The target is a CBS domain-containing protein from Candidatus Pacearchaeota.

Target sequence: MKVSQIMKKAYVIDSTLSLKEAAKIMSHKKIGGLLVINKDKIVGIITEGDIISSMSKSNAQVSTAMTKRVLSVSPDAEVDEVAKLMCENKIKRIPVIDNGKLLGLVKITDILGKTNSVEEGEFFFN

Starting nanobody, numbered sequentially along the chain: QVQLVESGGGSVQAGGSLRLSCAASGSTFSNFDLGWFRQAPGKEREGVAALDPDDGDTYYANSVKGRFTVSLDNAKNTVYLQMNSLKPEDTALYYCAAFQLVPGRIPVPGFAPYWGQGTQVTVSA

Folding the sequences together gives this model.
Amino acid sequence: MKVSQIMKKAYVIDSTLSLKEAAKIMSHKKIGGLLVINKDKIVGIITEGDIISSMSKSNAQVSTAMTKRVLSVSPDAEVDEVAKLMCENKIKRIPVIDNGKLLGLVKITDILGKTNSVEEGEFFFN
Amino acid sequence: QVQLVESGGGSVQAGGSLRLSCAASGSTFSNFDLGWFRQAPGKEREGVAALDPDDGDTYYANSVKGRFTVSLDNAKNTVYLQMNSLKPEDTALYYCAAFQLVPGRIPVPGFAPYWGQGTQVTVSA
């Protein structure tokens, strides 16, 4: 099974957006995470958890609270391989990119029960 | 895996109207935002209008706000651009694209993986 078959729409914001504005987008779109870009490059991922951890700084930019190390995968990558990569790097969301173009997002919860190489218990890490 | 085919372009006098259509196949609207870009001769491609199929949110370039309306027919997998009060400055090759929209910002071509071939719109004075 290829990740292109299970990937979902990614929501993207500018790195200059405030944490408050990011929270409003998450609430309006009913999503828990956003990709962060600067000049059309993905520079981070911001989640509801990141915003909650920074509640006293809601006017700060998302860049101050986001996860800055963003791995990506090809649309042709196998789900089992991506599941291993996400577990090894302790990541819950991974963008799908082809030739520098963002195609979608895979969440660890989207691959639960679709892999032969990773047990469900391995997805529940900090 | 997304194919986009535009239609509805043509020539019209200033103040006139046109409706562009973009038929999507191979993928669902739920995986991408859909939008319209245009390129006039000698100019860079620019975003015109976009729609998020998940909630129907729409976004417009300031130059077309109030004149252009983007809409979606889910049953036909077709996005439309209704262009009213056309001006000579609207003359361009109009492209449909599927991409990941940045909310609150006019669409930009940087992340768009899928494009139609374009349909010409010509507005004479």
């Amino acid at each position: 099974m290829k990740v292109s078959q299970i990937m979902k729409k990614a929501y993207v914001i500018d790195s200059t957006l405030s944490l408050k504005e990011a929270a409003k987008i998450m609430s309006h779109k009913k999503i828990g995470g956003l990709l962060v870009i600067n000049k059309d490059k993905i520079v981070g991922i911001i989640t509801e958890g990141d915003i909650i951890s920074s509640m006293s700084k809601s006017n700060a930019q998302v860049s101050t609270a986001m996860t800055k190390r963003v791995l990506s995968v090809s649309p042709d990558a196998e789900v089992d391989e991506v599941a291993k990569l996400m577990c090894e790097n302790k990541i819950k969301r991974i963008p799908v990119i082809d030739n520098g173009k963002l195609l979608g997002l895979v969440k660890i919860t989207d691959i639960l029960g679709k892999t032969n190489s990773v047990e469900e218990g391995e997805f529940f890490f900090n | 895996q997304v194919q986009l085919v535009e239609s509805g372009g043509g020539s019209v006098q200033a103040g006139g109207s046109l409706r562009l259509s973009c038929a999507a196949s191979g993928s669902t609207f739920s995986n991408f935002d859909l939008g319209w870009f245009r390129q006039a001769p000698g100019k860079e491609r620019e975003g015109v209008a976009a729609l998020d199929p998940d909630d129907g949110d729409t976004y417009y370039a300031n130059s077309v706000k109030g004149r252009f309306t983007v809409s979606l027919d889910n049953a036909k997998n077709t996005v439309y651009l209704q262009m009213n009060s056309l001006k000579p400055e609207d003359t361009a090759l109009y492209y449909c694209a599927a991409f990941q929209l940045v909310p609150g910002r006019i669409p930009v071509p940087g992340f768009a993986p899928y494009w139609g071939q374009g349909t010409q719109v010509t507005v004479s004075a």

All structures and outcomes here are predicted rather than measured, and real binding may differ.

The first design makes the change p.Asp33Glu in the nanobody's CDR1, where Asp33 forms a salt bridge with the target's Lys9. Computed binding goes down. Glu33 keeps the bridge and also rests against the lysine, but among several nearby shifts, the binder's Asp54 loses its hydrogen bond to target Tyr11. The longer side chain may unsettle this polar cluster. The starting nanobody remains the incumbent, the best design so far and the base for the next.

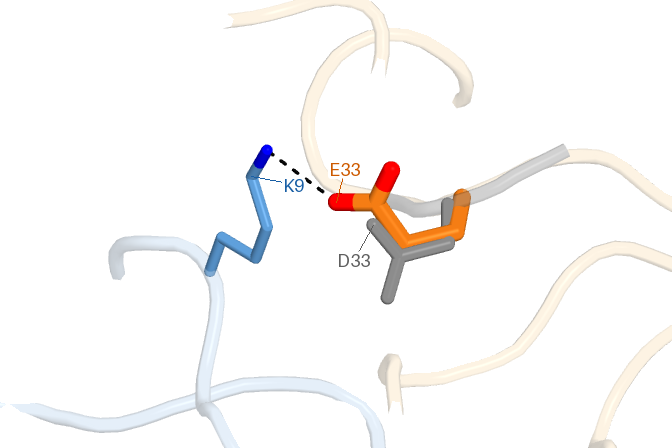
The change p.Asp33Glu beside target Lys9, with the old side chain in gray, the new one in orange and the target in blue. These views use one predicted model apiece and draw its polar contacts as dashes; only those that persist from model to model count as bonds in the text.

In CDR3, p.Phe111Leu replaces a ring that lies against the target's Ile37, Asp40 and Leu102. Predicted affinity is about the same, and the incumbent stays. Leu111 still touches Asp40, and its backbone hydrogen-bonds to that of Leu102. Another backbone bond appears between binder Leu101 and target Val12, so new hydrogen bonds may make up for the reduced packing.

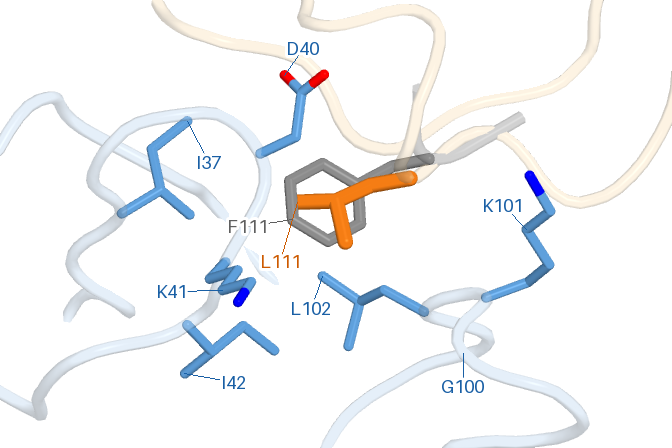
The site of p.Phe111Leu, with target residues including Ile37, Asp40 and Leu102.

Asp52 in CDR2 pairs with the target's Lys9 and Lys29 and hydrogen-bonds to its Tyr11. With p.Asp52Phe, the nanobody is expected to be a much weaker binder, and the change is dropped. The complex cannot be modelled reliably, so there are no new contacts to read. Putting a bulky, uncharged ring where a carboxylate served two lysines is a plausible cause.

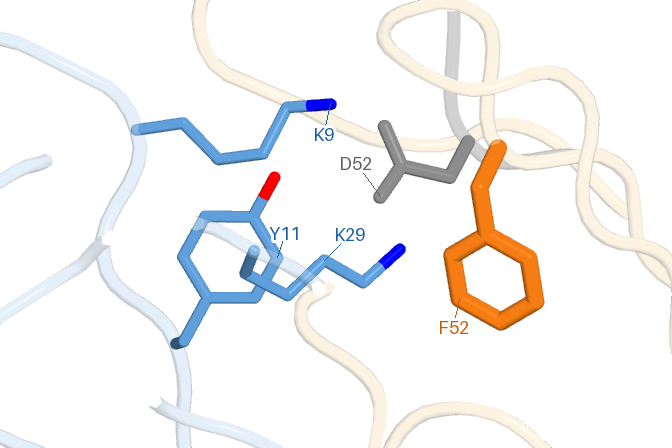
A close view of p.Asp52Phe with target Lys9, Tyr11 and Lys29.

The next design combines p.Val108Thr + p.Pro113Ala in CDR3. Val108 only grazes the target's Asp40, while Pro113 sits against its Lys101 and Leu103. The modelled interaction gets much stronger, making this the new incumbent. Thr108 hydrogen-bonds to Asp40, and Ala113 keeps just faint contact with target residues 101 to 103. The binder's Gln100 also shifts from target Ala10 to Val12. Threonine offers the acid a hydroxyl without adding bulk, and losing proline may let the loop settle differently, but neither change is tested alone, so neither can claim the gain.

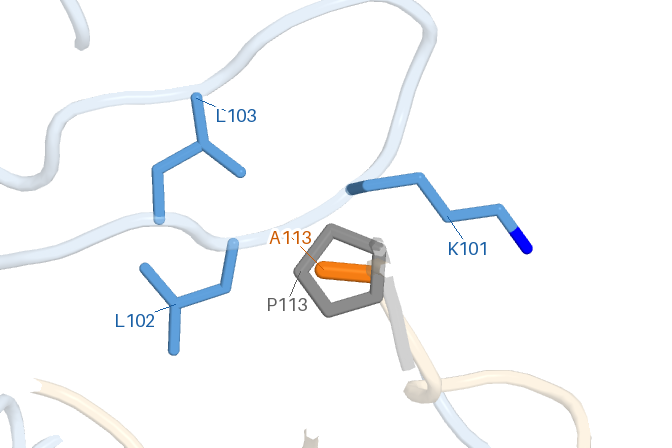
The p.Pro113Ala change alongside target Lys101, Leu102 and Leu103.

On that background comes p.Phe32Tyr + p.Gln100Ala. Phe32 in CDR1 leans on the target's Leu103, and Gln100 in CDR3 lies against its Val12 and Leu102. Predicted affinity is far lower, and the pair is discarded. Tyr32 only brushes target Lys9, while Ala100 makes a backbone hydrogen bond with Ala10. The binder's Val102 and Pro103 also come away from target Ile13 and Ile25, respectively. Lost nonpolar contact is a likely cause, though this design cannot apportion it between the changes.

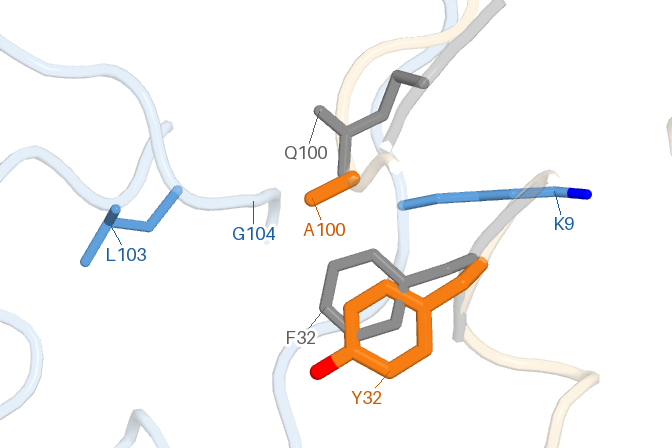
The pair p.Phe32Tyr + p.Gln100Ala near target Lys9, Leu103 and Gly104, with the old binder overlaid on the new pose.

Further along CDR3, p.Val102Pro alters a residue that touches the target's Ile13 and Asp14 in the incumbent. Computed binding drops sharply, so valine stays. Pro102 contacts target Val12 in place of those partners. Proline restricts the backbone, and in this version of the complex its new contact apparently does not repay what is given up.

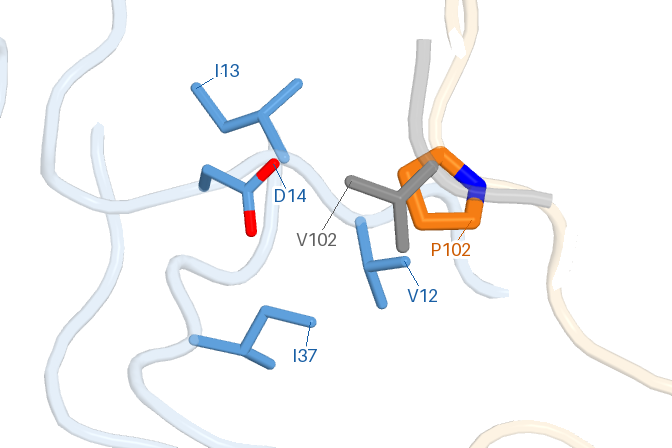
Position 102 with p.Val102Pro, facing target Val12, Ile13, Asp14 and Ile37.

The combination p.Asp52Trp + p.Pro109Glu spans CDR2 and CDR3. Asp52 bridges to target Lys9 and Lys29, whereas Pro109 hardly reaches Lys101. This design is far inferior by the score and is set aside. Trp52 merely skims Lys29, Glu109 finds no lasting partner, and the binder's Asp57 loses its hydrogen bond to target His28. The result echoes phenylalanine at 52, suggesting that the lysines prefer a small acid to an aromatic ring, although the change at 109 may contribute.

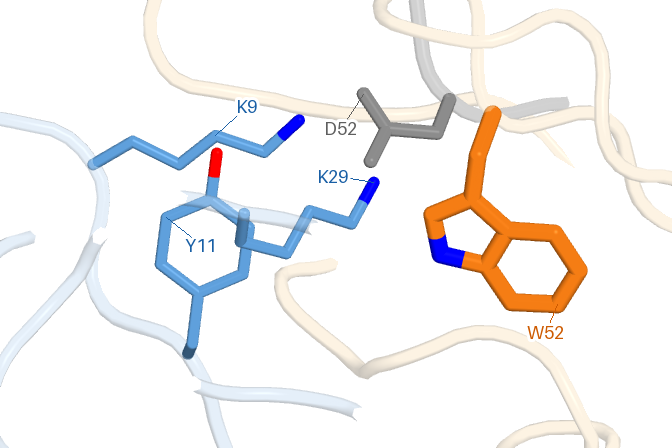
The p.Asp52Trp change with target Lys9, Tyr11 and Lys29.

Next, p.Gln100Ala is tried alone, shortening the side chain that rests on the target's Val12 and Leu102. The modelled interaction gets much weaker, and glutamine is retained. Ala100 makes only marginal contact with target Ala10, Val12 and Leu102, and the binder's Val102 and Arg105 lose their packing against Ile13 and Asp14. Glutamine's length seems to fill space and support the neighbouring loop. Its removal could be enough to explain the earlier paired result, leaving the effect of Tyr32 unknown.

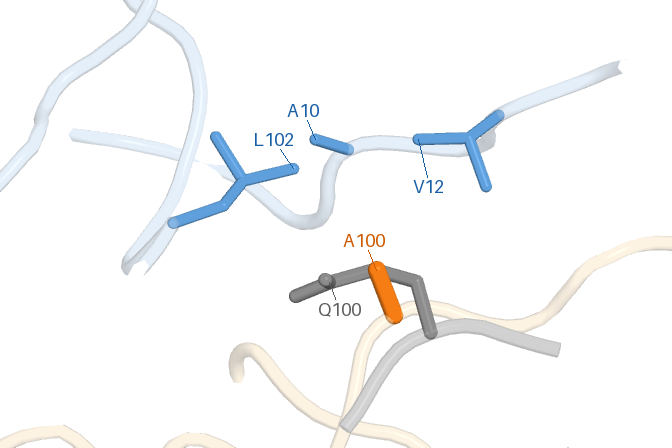
A close view of p.Gln100Ala with target Ala10, Val12 and Leu102.

Gly110 in CDR3 uses its backbone to hydrogen-bond to the target's Lys101, and p.Gly110Tyr gives it a large side chain. Computed binding hardly moves, leaving the incumbent in place. Tyr110 preserves the backbone bond and lies against target Asp40, but the binder's Thr108 loses its hydrogen bond to that same acid. The gain and the loss may simply cancel.

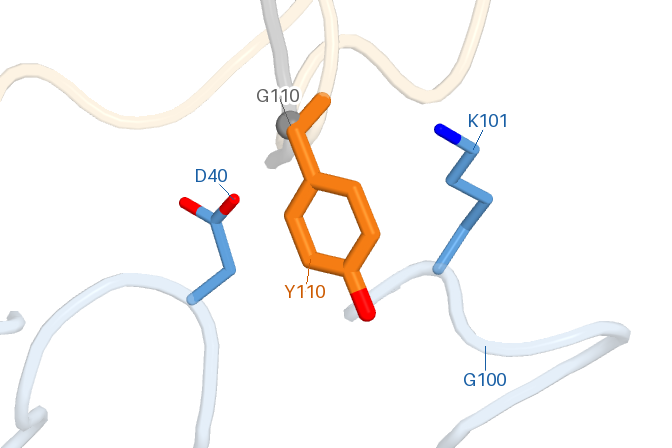
The site of p.Gly110Tyr beside target Asp40, Gly100 and Lys101.

With p.Phe111Tyr, a hydroxyl is added to the CDR3 ring that contacts the target's Ile37, Asp40 and Leu102. The result is expected to be a much weaker binder and is not kept. Tyr111 still meets Ile37 and Asp40 but no longer Leu102, and binder Val102 parts from target Ile13. The hydroxyl may be hard to accommodate on this partly nonpolar patch, displacing the ring and the loop with it.

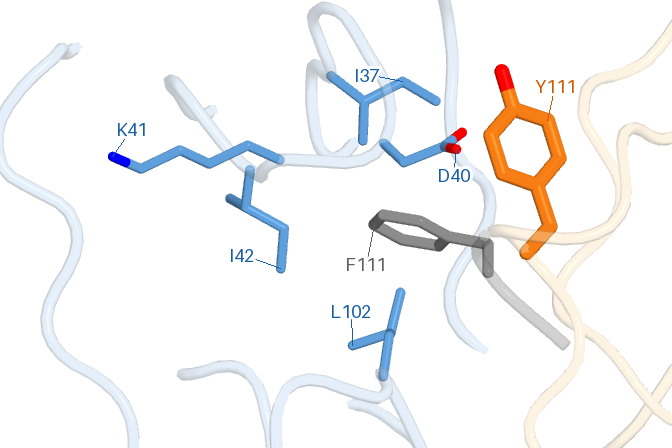
The change p.Phe111Tyr among target Ile37, Asp40, Lys41, Ile42 and Leu102.

At the same position, p.Phe111Ile offers a branched aliphatic side chain to the ring's partners, target Ile37, Asp40 and Leu102. Predicted affinity is much lower, so Phe111 remains. Ile111 makes only glancing contact with target Val12, Ile37 and Asp40, and the binder's Gln100, Val102 and Arg105 all lose packing. Since leucine is tolerated in the starting design, aromaticity may matter less than shape: isoleucine branches closer to the backbone and may fill the site poorly. The backgrounds differ, however, which limits the comparison.

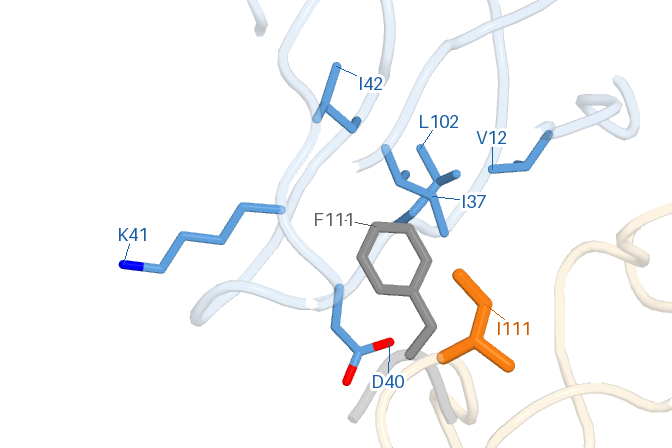
Position 111 with p.Phe111Ile and target residues including Val12, Ile37, Asp40 and Leu102.

Arg105 in CDR3 lies against the target's Asp14, and p.Arg105Tyr exchanges it for a neutral ring. Computed binding falls steeply, and the incumbent stands. Tyr105 settles on target Leu17 instead, while binder Gln100 and Val102 lose hold of Val12 and Ile13. A long, positive side chain probably suits the acidic neighbour better and helps keep CDR3 seated.

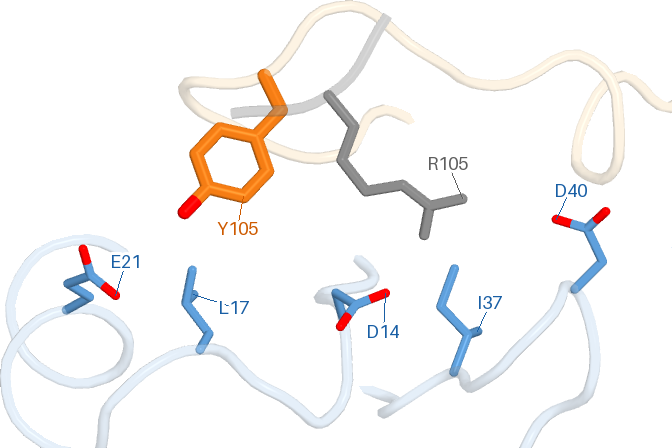
A close view of p.Arg105Tyr with target residues including Asp14, Leu17 and Glu21.

Back in CDR2, p.Asp55Gly removes a side chain that both touches the target's Lys29 and forms a salt bridge with it. The modelled interaction is essentially unchanged, and the change is not adopted. Gly55 has no consistent contact with the target, and binder Asp57 loses its hydrogen bond to His28. This bridge may be dispensable because the binder's Asp52 and Asp57 also pair with Lys29.

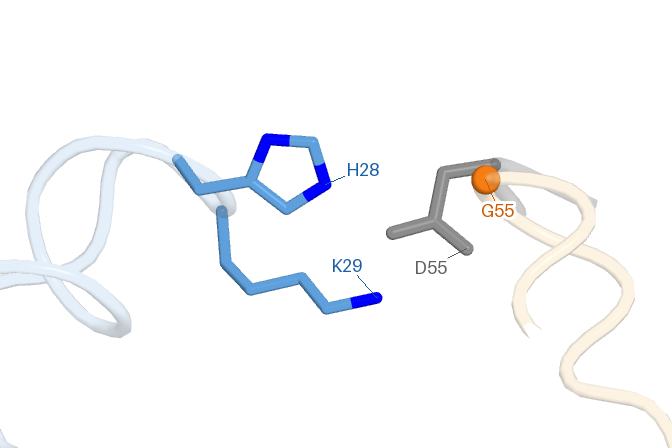
The p.Asp55Gly change next to target His28 and Lys29.

In the same loop, p.Pro53Thr replaces a proline in slight contact with the target's Lys9. Predicted affinity is higher, and this design becomes the incumbent. Thr53 itself still only grazes Lys9, but its neighbours rearrange. Binder Asp54 gains packing against target Tyr11 and a salt bridge to Lys29, while Asp52 lets go of Lys9 and Asp57 loses its bonds to His28 and Lys29. Releasing proline's backbone constraint may let CDR2 fit better, though these mixed gains and losses do not clearly explain the result.

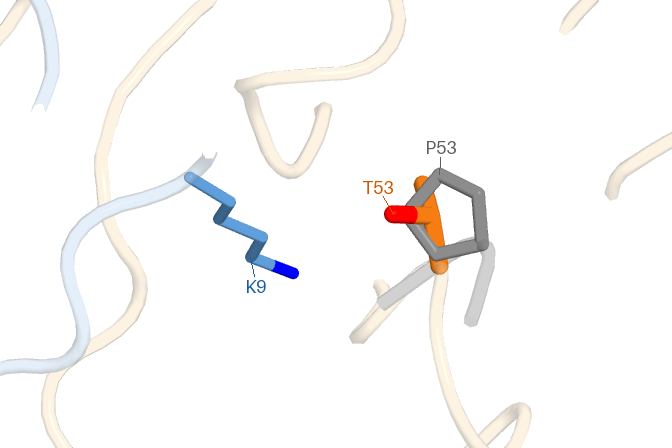
The site of p.Pro53Thr beside target Lys9.

With Thr53 in place, p.Val102Pro is tried again. Val102 now rests against the target's Val12, Ile13 and Ile37. This time computed binding goes up, and the proline joins the incumbent. Pro102 sits on Val12 and Ile37, and the binder's Asn31 gains a hydrogen bond to the backbone of target Lys9. Only p.Pro53Thr separates this design from the earlier one with Pro102. It may shift the pose so that position 102 already faces a nonpolar patch suited to a rigid ring.

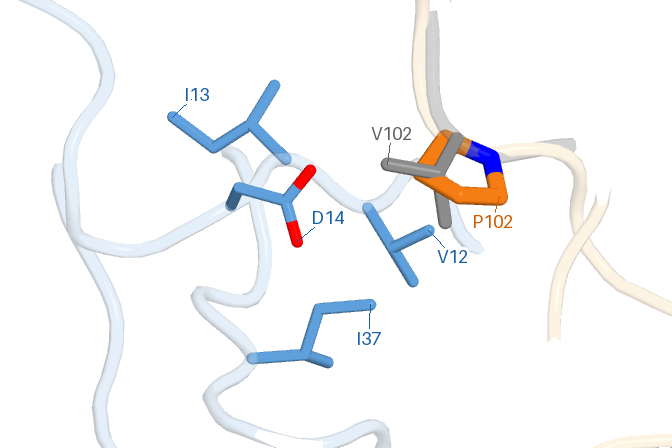
The change p.Val102Pro among target Val12, Ile13, Asp14 and Ile37.

The change p.Gly110Asn puts a small polar side chain on the CDR3 residue whose backbone bonds to the target's Lys101. By the score it is level with the incumbent, so glycine stays. Asn110 makes the same backbone bond and adds nothing else. As with tyrosine, the main chain appears to do the work here.

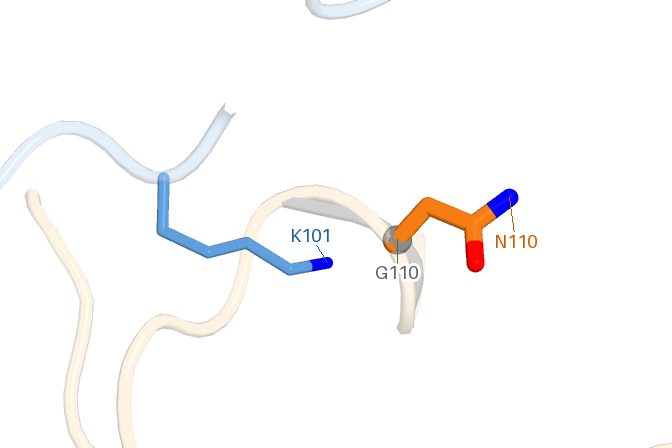
A close view of p.Gly110Asn with target Lys101.

The best design overall carries p.Pro53Thr + p.Val102Pro + p.Val108Thr + p.Pro113Ala. Its interface is confidently modelled, and it is expected to be a much stronger binder than the starting nanobody.

Final sequence: QVQLVESGGGSVQAGGSLRLSCAASGSTFSNFDLGWFRQAPGKEREGVAALDTDDGDTYYANSVKGRFTVSLDNAKNTVYLQMNSLKPEDTALYYCAAFQLPPGRIPTPGFAAYWGQGTQVTVSA

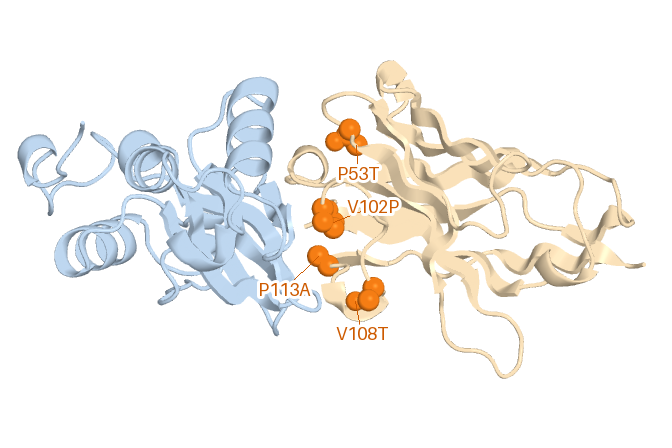
The whole final complex, with the target in pale blue, the binder in pale orange and the side chains that differ from the start as orange spheres.

For this target, the predictions favor a binder that meets Lys9 and Lys29 with short acidic side chains, here Asp33, Asp52 and Asp54, with Asp55 more expendable. They also favor close packing across the target's nonpolar strand residues. The binder's Gln100 reaches Ala10, Val12 and Leu102, its Pro102 and Phe111 cover Val12 and Ile37, and its Phe32 and Tyr114 rest on Leu103. The target's Asp14 and Asp40 are matched by a positive side chain at binder position 105, and Asp40 also by a hydroxyl at 108, whose benefit is seen only together with Ala113. Position 110 bonds through its backbone and tolerates both replacements tried.

The predictions argue against an aromatic ring at binder position 52, a longer acid at 33, alanine at 100, tyrosine at 105, and tyrosine or isoleucine at 111. Proline needs judging in context: threonine is preferred to it at 53, and it is favored at 102 only once that threonine is present.